The surface this minibinder covered on 5-hydroxyisourate hydrolase was a stretch of beta strands and their adjoining loops, with a cluster of leucines, two aromatic side chains in the loops, and a polar patch of histidine, aspartate and arginine. All structures and binding outcomes here were computer predictions, not measurements.

Target sequence: MSQITSHVLDLSVGRPAAGVPLSLFKLDEIDQSKVTETIGRGVTNEDGRATDLVETNIVLKKGSYKLHFNLSSYFKGRGIKIFFPSADIIFVIEGTGEHYHIPLLLSPFGYSTYRGS

Starting binder, 92 residues: SRALRMMLRLLQRAARALGRNRPARARRLAERLRAYAPPDSDFGQLIAHLLQNLDIHDAARGTEFYAYELRITHGHPLVMIYEVRRAMRAEQ

In silico complex, binder last:
């Protein structure tokens, strides 16, 4: 299992959001607007889950990371007007090899996140 | 588990209440979900967000956004039903 996982739930249709592209980045600790490394990429499966963002043999170092969700790609062709073309969630990893789960509760004009299990 | 079965029943009733434009009933049903999941669990967090969305929906009463907020709020228990059923299958 990837050390970082995500789960996208589309509240506008009451279903998991399949086909959401995600990217995981390591950020510079002095200037968090700067990406220092692309850690991995994924797309949510039919259950709305991204479970392969990080190779299983990699333990991420302590620091700040960004999970990027391509929402405009997901809503393309669905006929839904959106306000947020993407969502960027910045979080901290302690570097102990523990698992982090970052869900996204998605609607066309809002989103919420929390640290899951 | 018994907790998952109880959550499923309450979520189905809450979703039906929202589908019939009975958000006050849905709110009362959703409050009962707290008994079945620790607040810091995945389901506990989803319950908290559902209750928050129900409050946002209630605050939109009488505005042009009411129908939109009701639809978004209705989607929340539907998604939770999906997740509870998935969790129940994983127990097998």
């Amino acid at each position: 299992m990837s050390q970082i996982t995500s789960h996208v739930l589309d509240l506008s249709v009451g279903r998991p959001a399949a086909g959401v592209p995600l990217s995981l980045f390591k950020l510079d600790e002095i200037d968090q607007s700067k990406v220092t490394e692309t850690i991995g990429r994924g797309v949510t499966n039919e259950d709305g889950r991204a479970t392969d963002l990080v190779e299983t043999n990699i333990v991420l170092k302590k620091g700040s990371y960004k999970l990027h969700f391509n929402l405009s790609s997901y809503f393309k062709g669905r006929g839904i007007k959106i306000f947020f073309p993407s969502a960027d969630i910045i979080f901290v990893i302690e570097g102990t090899g523990e698992h982090y789960h970052i869900p996204l509760l998605l609607s066309p004009f809002g989103y919420s996140t929390y640290r899951g299990s | 588990s018994r907790a998952l079965r109880m959550m499923l029943r309450l979520l189905q009733r809450a979703a039906r209440a929202l589908g019939r434009n009975r958000p006050a009933r849905a709110r009362r049903l959703a409050e009962r979900l707290r008994a079945y999941a620790p607040p810091d669990s995945d389901f506990g967090q989803l319950i908290a967000h559902l209750l928050q969305n129900l409050d946002i929906h209630d605050a939109a009463r009488g505005t042009e956004f009411y129908a939109y907020e009701l639809r978004i709020t209705h989607g929340h228990p539907l998604v939770m039903i999906y997740e509870v059923r998935r969790a129940m299958r994983a127990e097998q």

The binder's helix 3 lay against target Leu105, Tyr114 and the end of the chain. Its helix 4 ran from target Phe109, past Leu11 and Gly14, to His7, Asp47 and Arg49. Each mutant was made from the running best, initially this starting design.

## Mutant 1: Q45H/V79A

Binder Gln45, in helix 3, rested on target Tyr114, while Val79, in helix 4, touched target Leu9, Gly14 and Arg15. Once Q45H/V79A was introduced, the predicted interaction strengthened greatly, and both edits were carried forward.

His45 still lay against Tyr114. Ala79 gave up Arg15 but made a backbone-to-backbone hydrogen bond with Gly14, and binder Tyr68 picked up target Pro108. A smaller side chain plausibly let the helix approach the strand, although neither edit was tested alone.

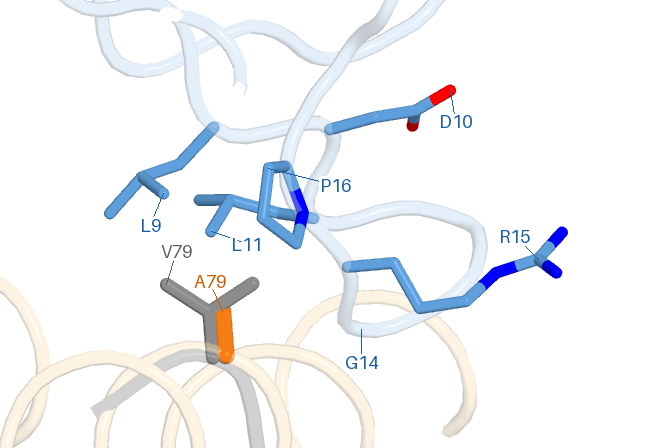
V79A near target Leu9, Gly14 and Arg15, with the old side chain gray, the new one orange and target residues blue. The close-ups each come from a single predicted structure, whose polar contacts are dashed; the description keeps to bonds found in a majority of the models.

## Mutant 2: E69Q

Glu69, in the binder's helix 4, had no consistent contact with the target. E69Q seemed to hurt predicted binding and was dropped.

Gln69 found no partner either. Its neighbor Tyr68 lost target Pro108 and gained a hydrogen bond to target Ser107, so removing the charge may have acted indirectly, by shifting that ring.

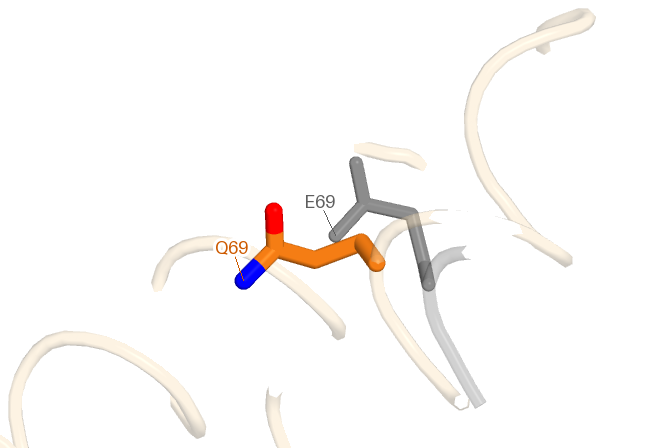
E69Q, with no target residue close enough to draw.

## Mutant 3: L46G/L78F

Binder Leu46, in helix 3, touched target Leu105, and Leu78, in helix 4, covered target Gly14. Against the running best, L46G/L78F lost heavily on predicted binding.

The mutant could not be placed reliably on the target. Glycine removes a hydrophobic side chain and tends to weaken helices, while phenylalanine may have crowded the strand; either could have been responsible.

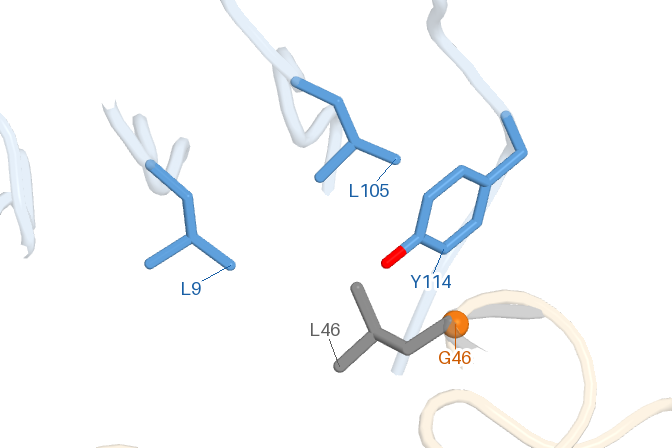
L46G laid onto the earlier design's pose, near target Leu9, Leu105 and Tyr114.

## Mutant 4: Y68F/Y82R

In helix 4, binder Tyr68 lay against target Pro108 and Phe109 and hydrogen bonded to the latter's backbone. Binder Tyr82 touched target Pro16 and Asp47, hydrogen bonding to the aspartate. The Y68F/Y82R variant was predicted to be a much weaker binder than the running best.

No trustworthy bound arrangement emerged. Phenylalanine lacks the hydrogen-bonding hydroxyl, and arginine offers no aromatic ring to set against proline, but the two costs could not be separated.

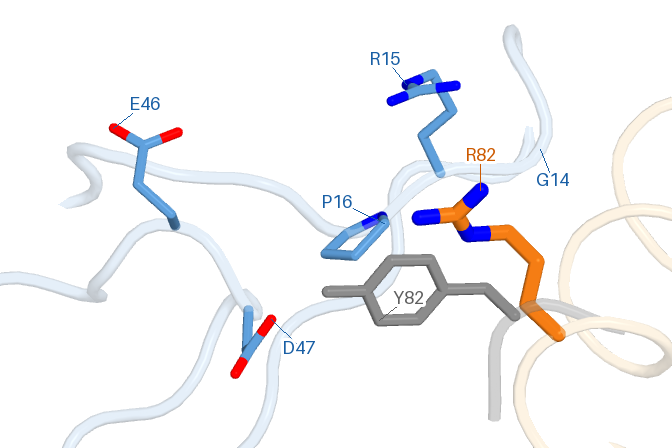
Y82R near target Arg15, Pro16, Glu46 and Asp47.

## Mutant 5: G19A

Gly19 sat in the binder's helix 1 without a regular target partner. G19A was strongly unfavorable for computed binding and was not kept.

Ala19 also stayed off the target, though binder Tyr68 again lost target Pro108. The contacts did not explain so large an effect from this position.

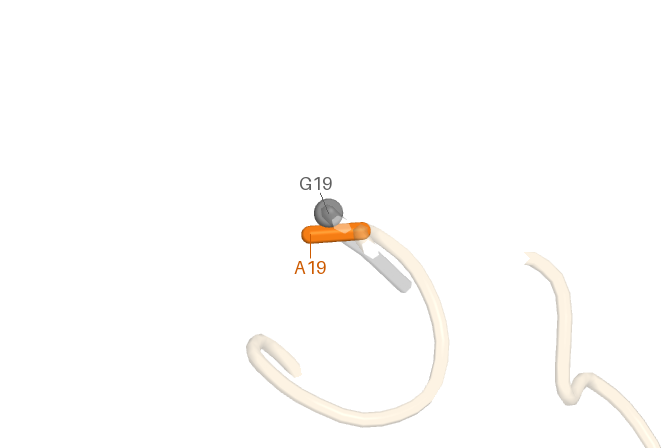
G19A, with no target residue within drawing range.

## Mutant 6: Y68Q/I72L

Binder Tyr68 engaged target Pro108 and Phe109, and Ile72, a turn along helix 4, fitted among target Leu11, Ser12 and Ser107. The predicted consequence of Y68Q/I72L for complex formation was a large loss.

Gln68 made no lasting contact, Leu72 retained only Ser12, and binder Arg86 stopped packing against target Arg49. Losing the ring and moving the side-chain branch probably loosened this end of the helix.

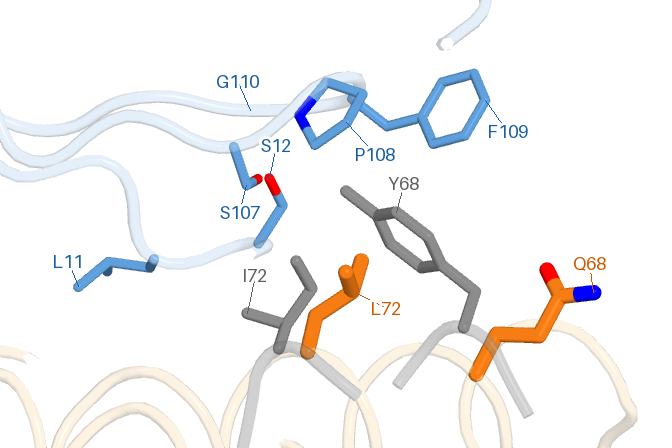
Y68Q/I72L near target Leu11, Ser12, Ser107, Pro108 and Phe109.

## Mutant 7: H57L

His57, in the binder's helix 3, had no persistent target contact. With H57L in place, the modelled interaction strengthened, and this became the running best.

Leu57 remained outside the interface, but binder Arg71 gained a hydrogen bond to the backbone of target Ser12. Leucine favors helices, so it may have helped by settling the binder's own fold.

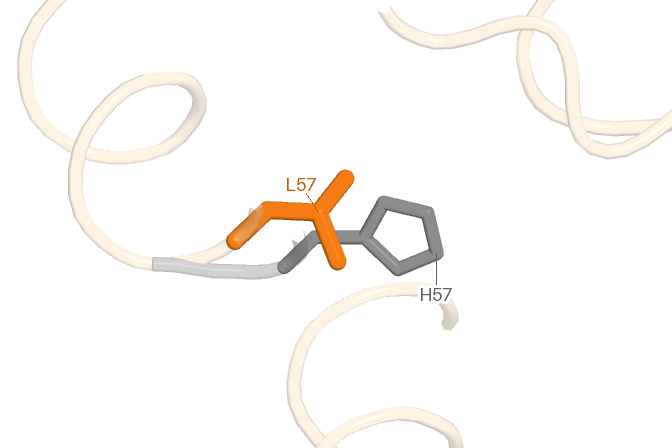
H57L, with no target residue near enough to show.

## Mutant 8: G19A

Binder Gly19, still without a target partner, was changed to alanine in the design carrying Leu57. This time G19A looked about neutral for predicted binding, and the glycine stayed.

No contacts changed. The contrast with mutant 5 suggested that the earlier penalty depended on the surrounding sequence or on variability in the prediction.

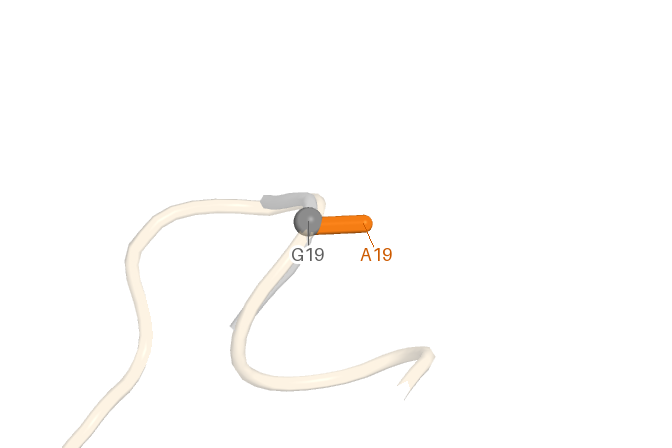
G19A, shown without target residues because none was close.

## Mutant 9: H49R

Binder His49, in helix 3, touched target Leu105 and Ser112 and hydrogen bonded to the serine. Against the running best, H49R won on predicted binding and was carried forward.

The binder's new Arg49 kept Leu105 and exchanged Ser112 for contact with target Tyr114 and a hydrogen bond to the backbone of target Thr113. Arginine probably suited this spot because its long stem could lie along hydrophobic groups while its tip reached the loop backbone.

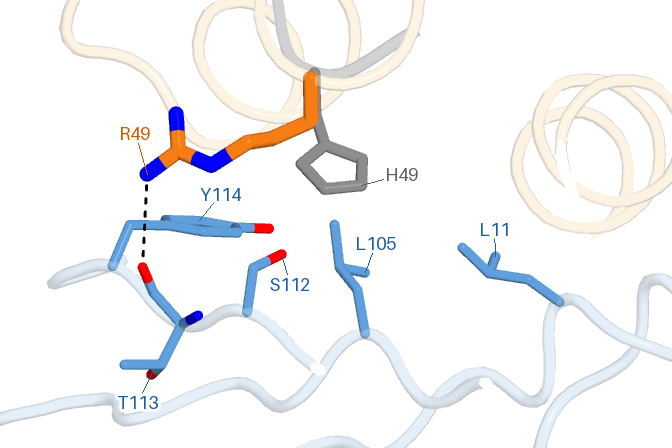
H49R near target Leu105, Ser112, Thr113 and Tyr114.

## Mutant 10: R49K/Y68A

Binder Arg49 spanned target Leu105, Thr113 and Tyr114, while binder Tyr68 held target Pro108 and Phe109. The R49K/Y68A variant was computed to bind far more weakly than the running best.

Lys49 touched only Leu105, and Ala68 had no stable contact. Positive charge alone did not preserve arginine's contacts here, although removing the tyrosine might have accounted for much of the loss.

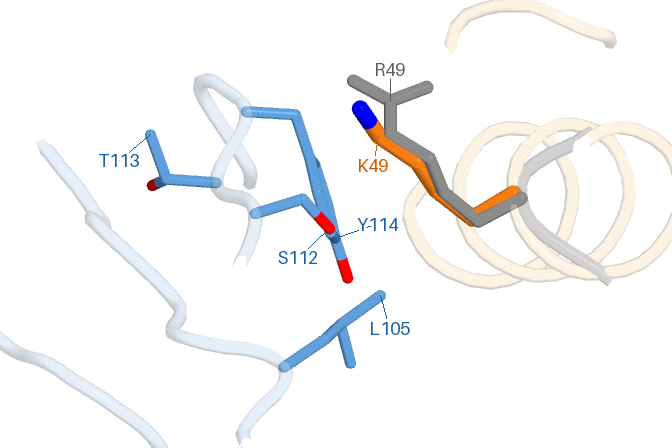
R49K near target Leu105, Thr113 and Tyr114.

## Mutant 11: Y68L

This edit changed only binder Tyr68, the partner of target Pro108 and Phe109. Y68L was highly unfavorable for predicted binding.

Leu68 still touched Phe109 but lost Pro108 and the backbone hydrogen bond. Hydrophobicity alone was apparently insufficient: the loop seemed to prefer a ring bearing a hydroxyl, consistent with the double mutants carrying phenylalanine, glutamine or alanine here.

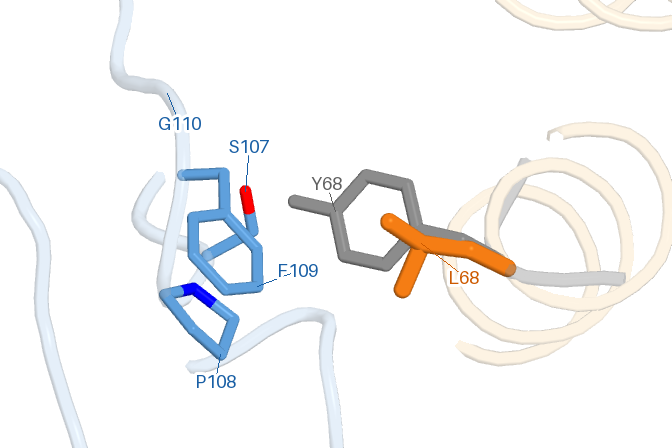
Y68L near target Ser107, Pro108, Phe109 and Gly110.

## Mutant 12: I72P/A79V

Binder Ile72 contacted target Leu11, Ser12 and Ser107, and binder Ala79 sat against target Leu9 and Gly14. For modelled complex formation, I72P/A79V meant a large loss.

The binding geometry was too uncertain to read contacts from. Proline likely disrupted helix 4, and valine restored bulk where the two backbones had met, but their shares remained unknown.

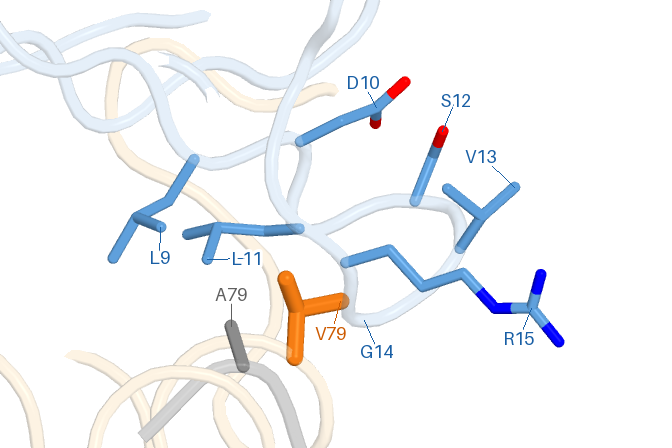
A79V laid onto the earlier design's pose, near target Leu9, Gly14 and Arg15.

## Mutant 13: D42T/L78Q

Binder Asp42, in helix 3, touched target Ser117 and hydrogen bonded to its backbone; binder Leu78 covered target Gly14. Once D42T/L78Q was introduced, the predicted interaction weakened sharply.

Thr42 kept the backbone bond and added another to Ser117, while Gln78 still met Gly14. Binder Leu46 gained target Tyr114, and binder Tyr82 hydrogen bonded to target Arg15. These gains left the outcome unexplained; losing the charge at 42 or the hydrophobic cover at 78 may have outweighed them.

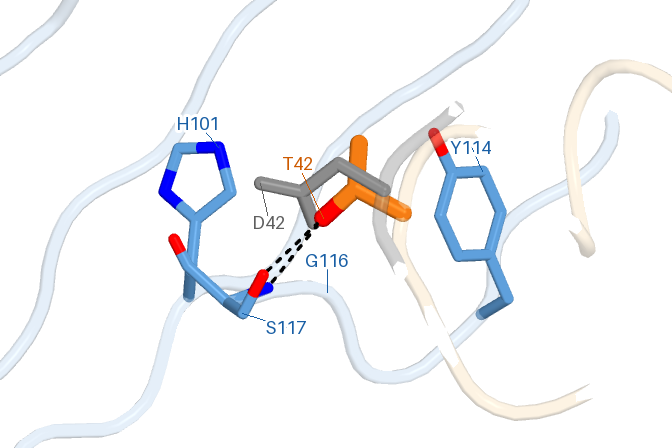
D42T near target Tyr114, Gly116 and Ser117.

## Mutant 14: L46Y/L78I

Binder Leu46 and Leu78 rested on target Leu105 and Gly14, respectively. L46Y/L78I appeared to hurt computed binding badly.

Tyr46 kept Leu105, reached target Leu9 and hydrogen bonded to target His7, while Ile78 stayed on Gly14. The contacts showed no obvious defect. Tyrosine's bulk or isoleucine's branching near the backbone could have strained the fit.

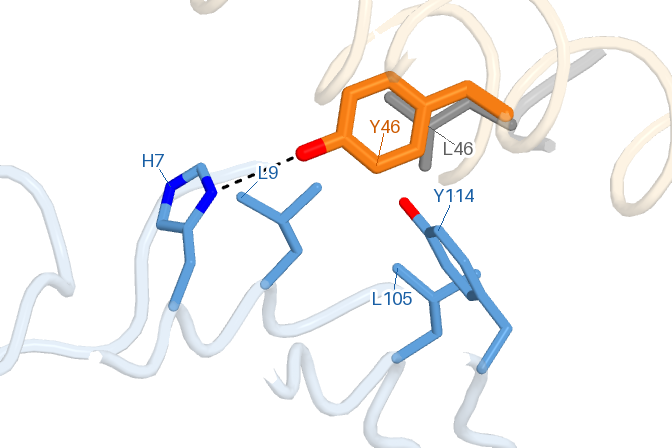
L46Y near target His7, Leu9, Leu105 and Tyr114.

## Mutant 15: I56R/T63S

Neither binder Ile56, in helix 3, nor Thr63, in the following loop, regularly touched the target. Against the running best, I56R/T63S came out ahead on predicted binding, and both edits were kept.

Arg56 and Ser63 also stayed off the target, so the contacts offered no explanation. An effect on the binder's own surface or loop shape was possible.

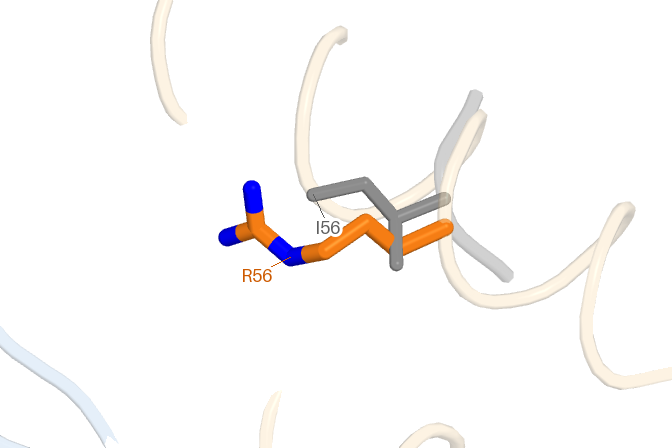
I56R, with no target residue close enough to appear.

## Mutant 16: G19A/A24D

Binder Gly19, in helix 1, and Ala24, in helix 2, both lay outside the interface. The G19A/A24D variant was about level with the running best in predicted binding and was not adopted.

Neither new residue engaged the target. Binder Arg86 stopped packing against target Asp47, apparently at little cost.

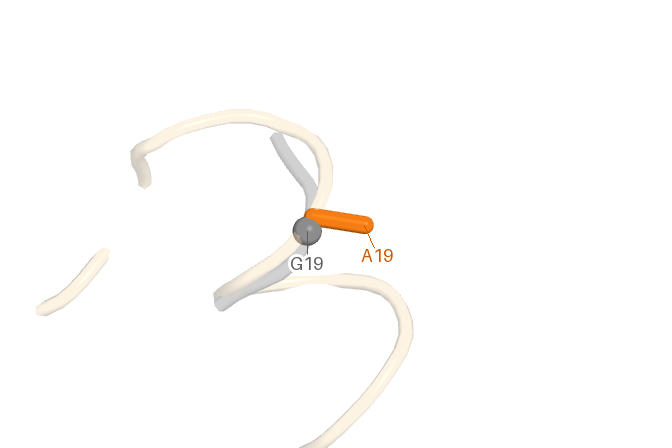
G19A, with no target residue near enough to draw.

## Mutant 17: A79L

Binder Ala79 touched target Leu9 and Gly14, sharing a backbone hydrogen bond with the glycine. A79L was very unfavorable for modelled binding.

Leu79 kept those contacts and added target Arg15 and Pro16, but its neighbors shifted. Binder Leu78 lost Gly14, binder Glu83 lost Leu9, and binder Tyr82 packed against target Arg15 instead of Asp47. The larger side chain probably acted as a wedge, in keeping with both comparisons between valine and alanine here.

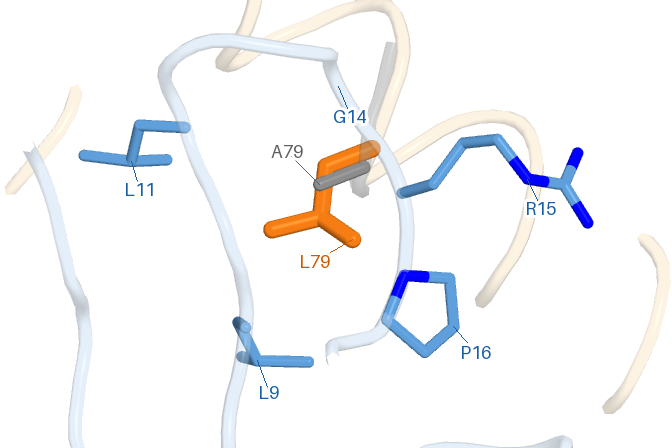
A79L near target Leu9, Gly14, Arg15 and Pro16.

## Mutant 18: A24D/E69Q

Binder Ala24 and Glu69 both lacked lasting target contacts. The expected consequence of A24D/E69Q for complex formation was a large loss.

No dependable placement was found, leaving the mechanism unclear. Suspicion fell more on E69Q, which had been unfavorable alone, whereas A24D had been tolerated alongside G19A.

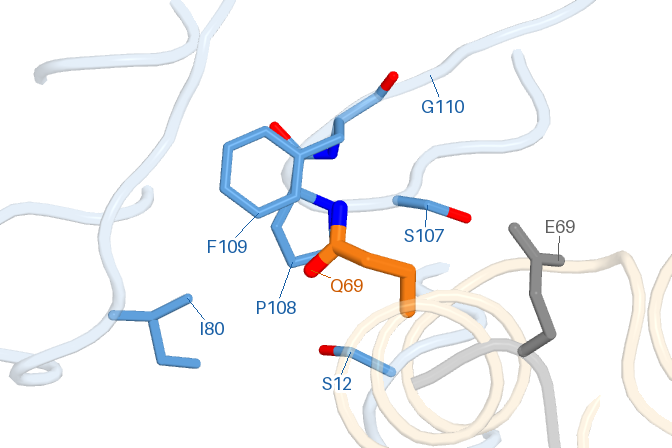
E69Q laid onto the earlier design's pose, near target Ser12, Ser107, Pro108 and Phe109.

## Mutant 19: I72V/E83Q

Binder Ile72 met target Leu11, Ser12 and Ser107. Farther along helix 4, Glu83 touched target His7 and Leu9, hydrogen bonded to His7 and formed a salt bridge with target Arg49. With I72V/E83Q introduced, the predicted interaction weakened greatly.

Val72 lost Ser12. Gln83 kept His7 and Leu9 but replaced the salt bridge with a hydrogen bond, and binder Tyr82 let go of target Asp47. Reduced packing, the missing charge pair or both could have caused the drop.

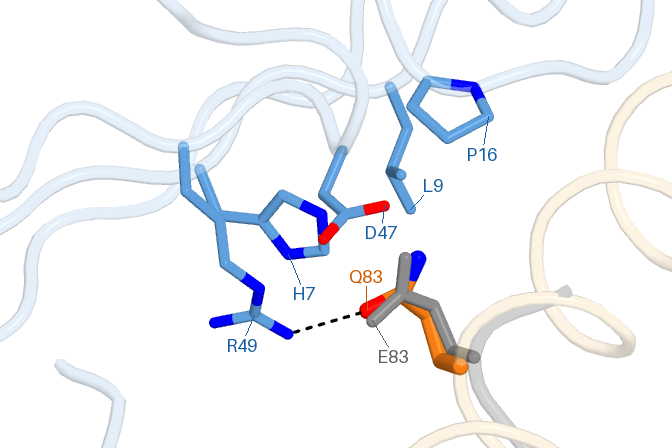
E83Q near target His7, Leu9, Asp47 and Arg49.

## The resulting design and the target's preferences

The overall best was mutant 15, which carried Q45H/H49R/I56R/H57L/T63S/V79A. It had a confidently modelled interface and was predicted to bind far better than the start.

Final sequence: SRALRMMLRLLQRAARALGRNRPARARRLAERLRAYAPPDSDFGHLIARLLQNLDRLDAARGSEFYAYELRITHGHPLAMIYEVRRAMRAEQ

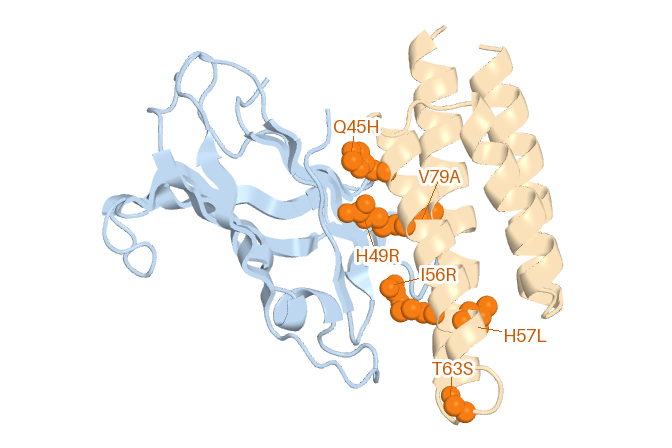
The whole final complex, with the target pale blue, the binder pale orange and side chains differing from the start as orange spheres.

On the binder's helix 4, the predictions most clearly favored tyrosine at 68, against target Pro108 and Phe109, and a small alanine at 79, where the backbone met target Gly14. Single edits supported both. Paired edits suggested keeping isoleucine at 72 among target Leu11, Ser12 and Ser107, leucine at 78 over Gly14, tyrosine at 82 beside target Pro16 and Asp47, and an acid at 83 facing target His7 and Arg49. Binder Arg71, His76 and Arg86 also made contacts but were never varied.

On helix 3, the predictions favored arginine at binder position 49, long enough to lie against target Leu105 and Tyr114 and bond to the Thr113 backbone. With less certainty, they favored binder Asp42 at target Ser117, His45 on Tyr114 and Leu46 on Leu105. Away from the interface, they preferred binder Leu57, the Arg56 and Ser63 pair, and the original Glu69.

The changes to avoid, by these predictions, were replacing Tyr68, enlarging Ala79, neutralizing Glu69 and, probably, removing Glu83's charge or putting glycine or proline into the contacting helices. Several mutants gained contacts and still fared much worse, so this surface appeared to favor side chains sized to let their neighbors stay seated.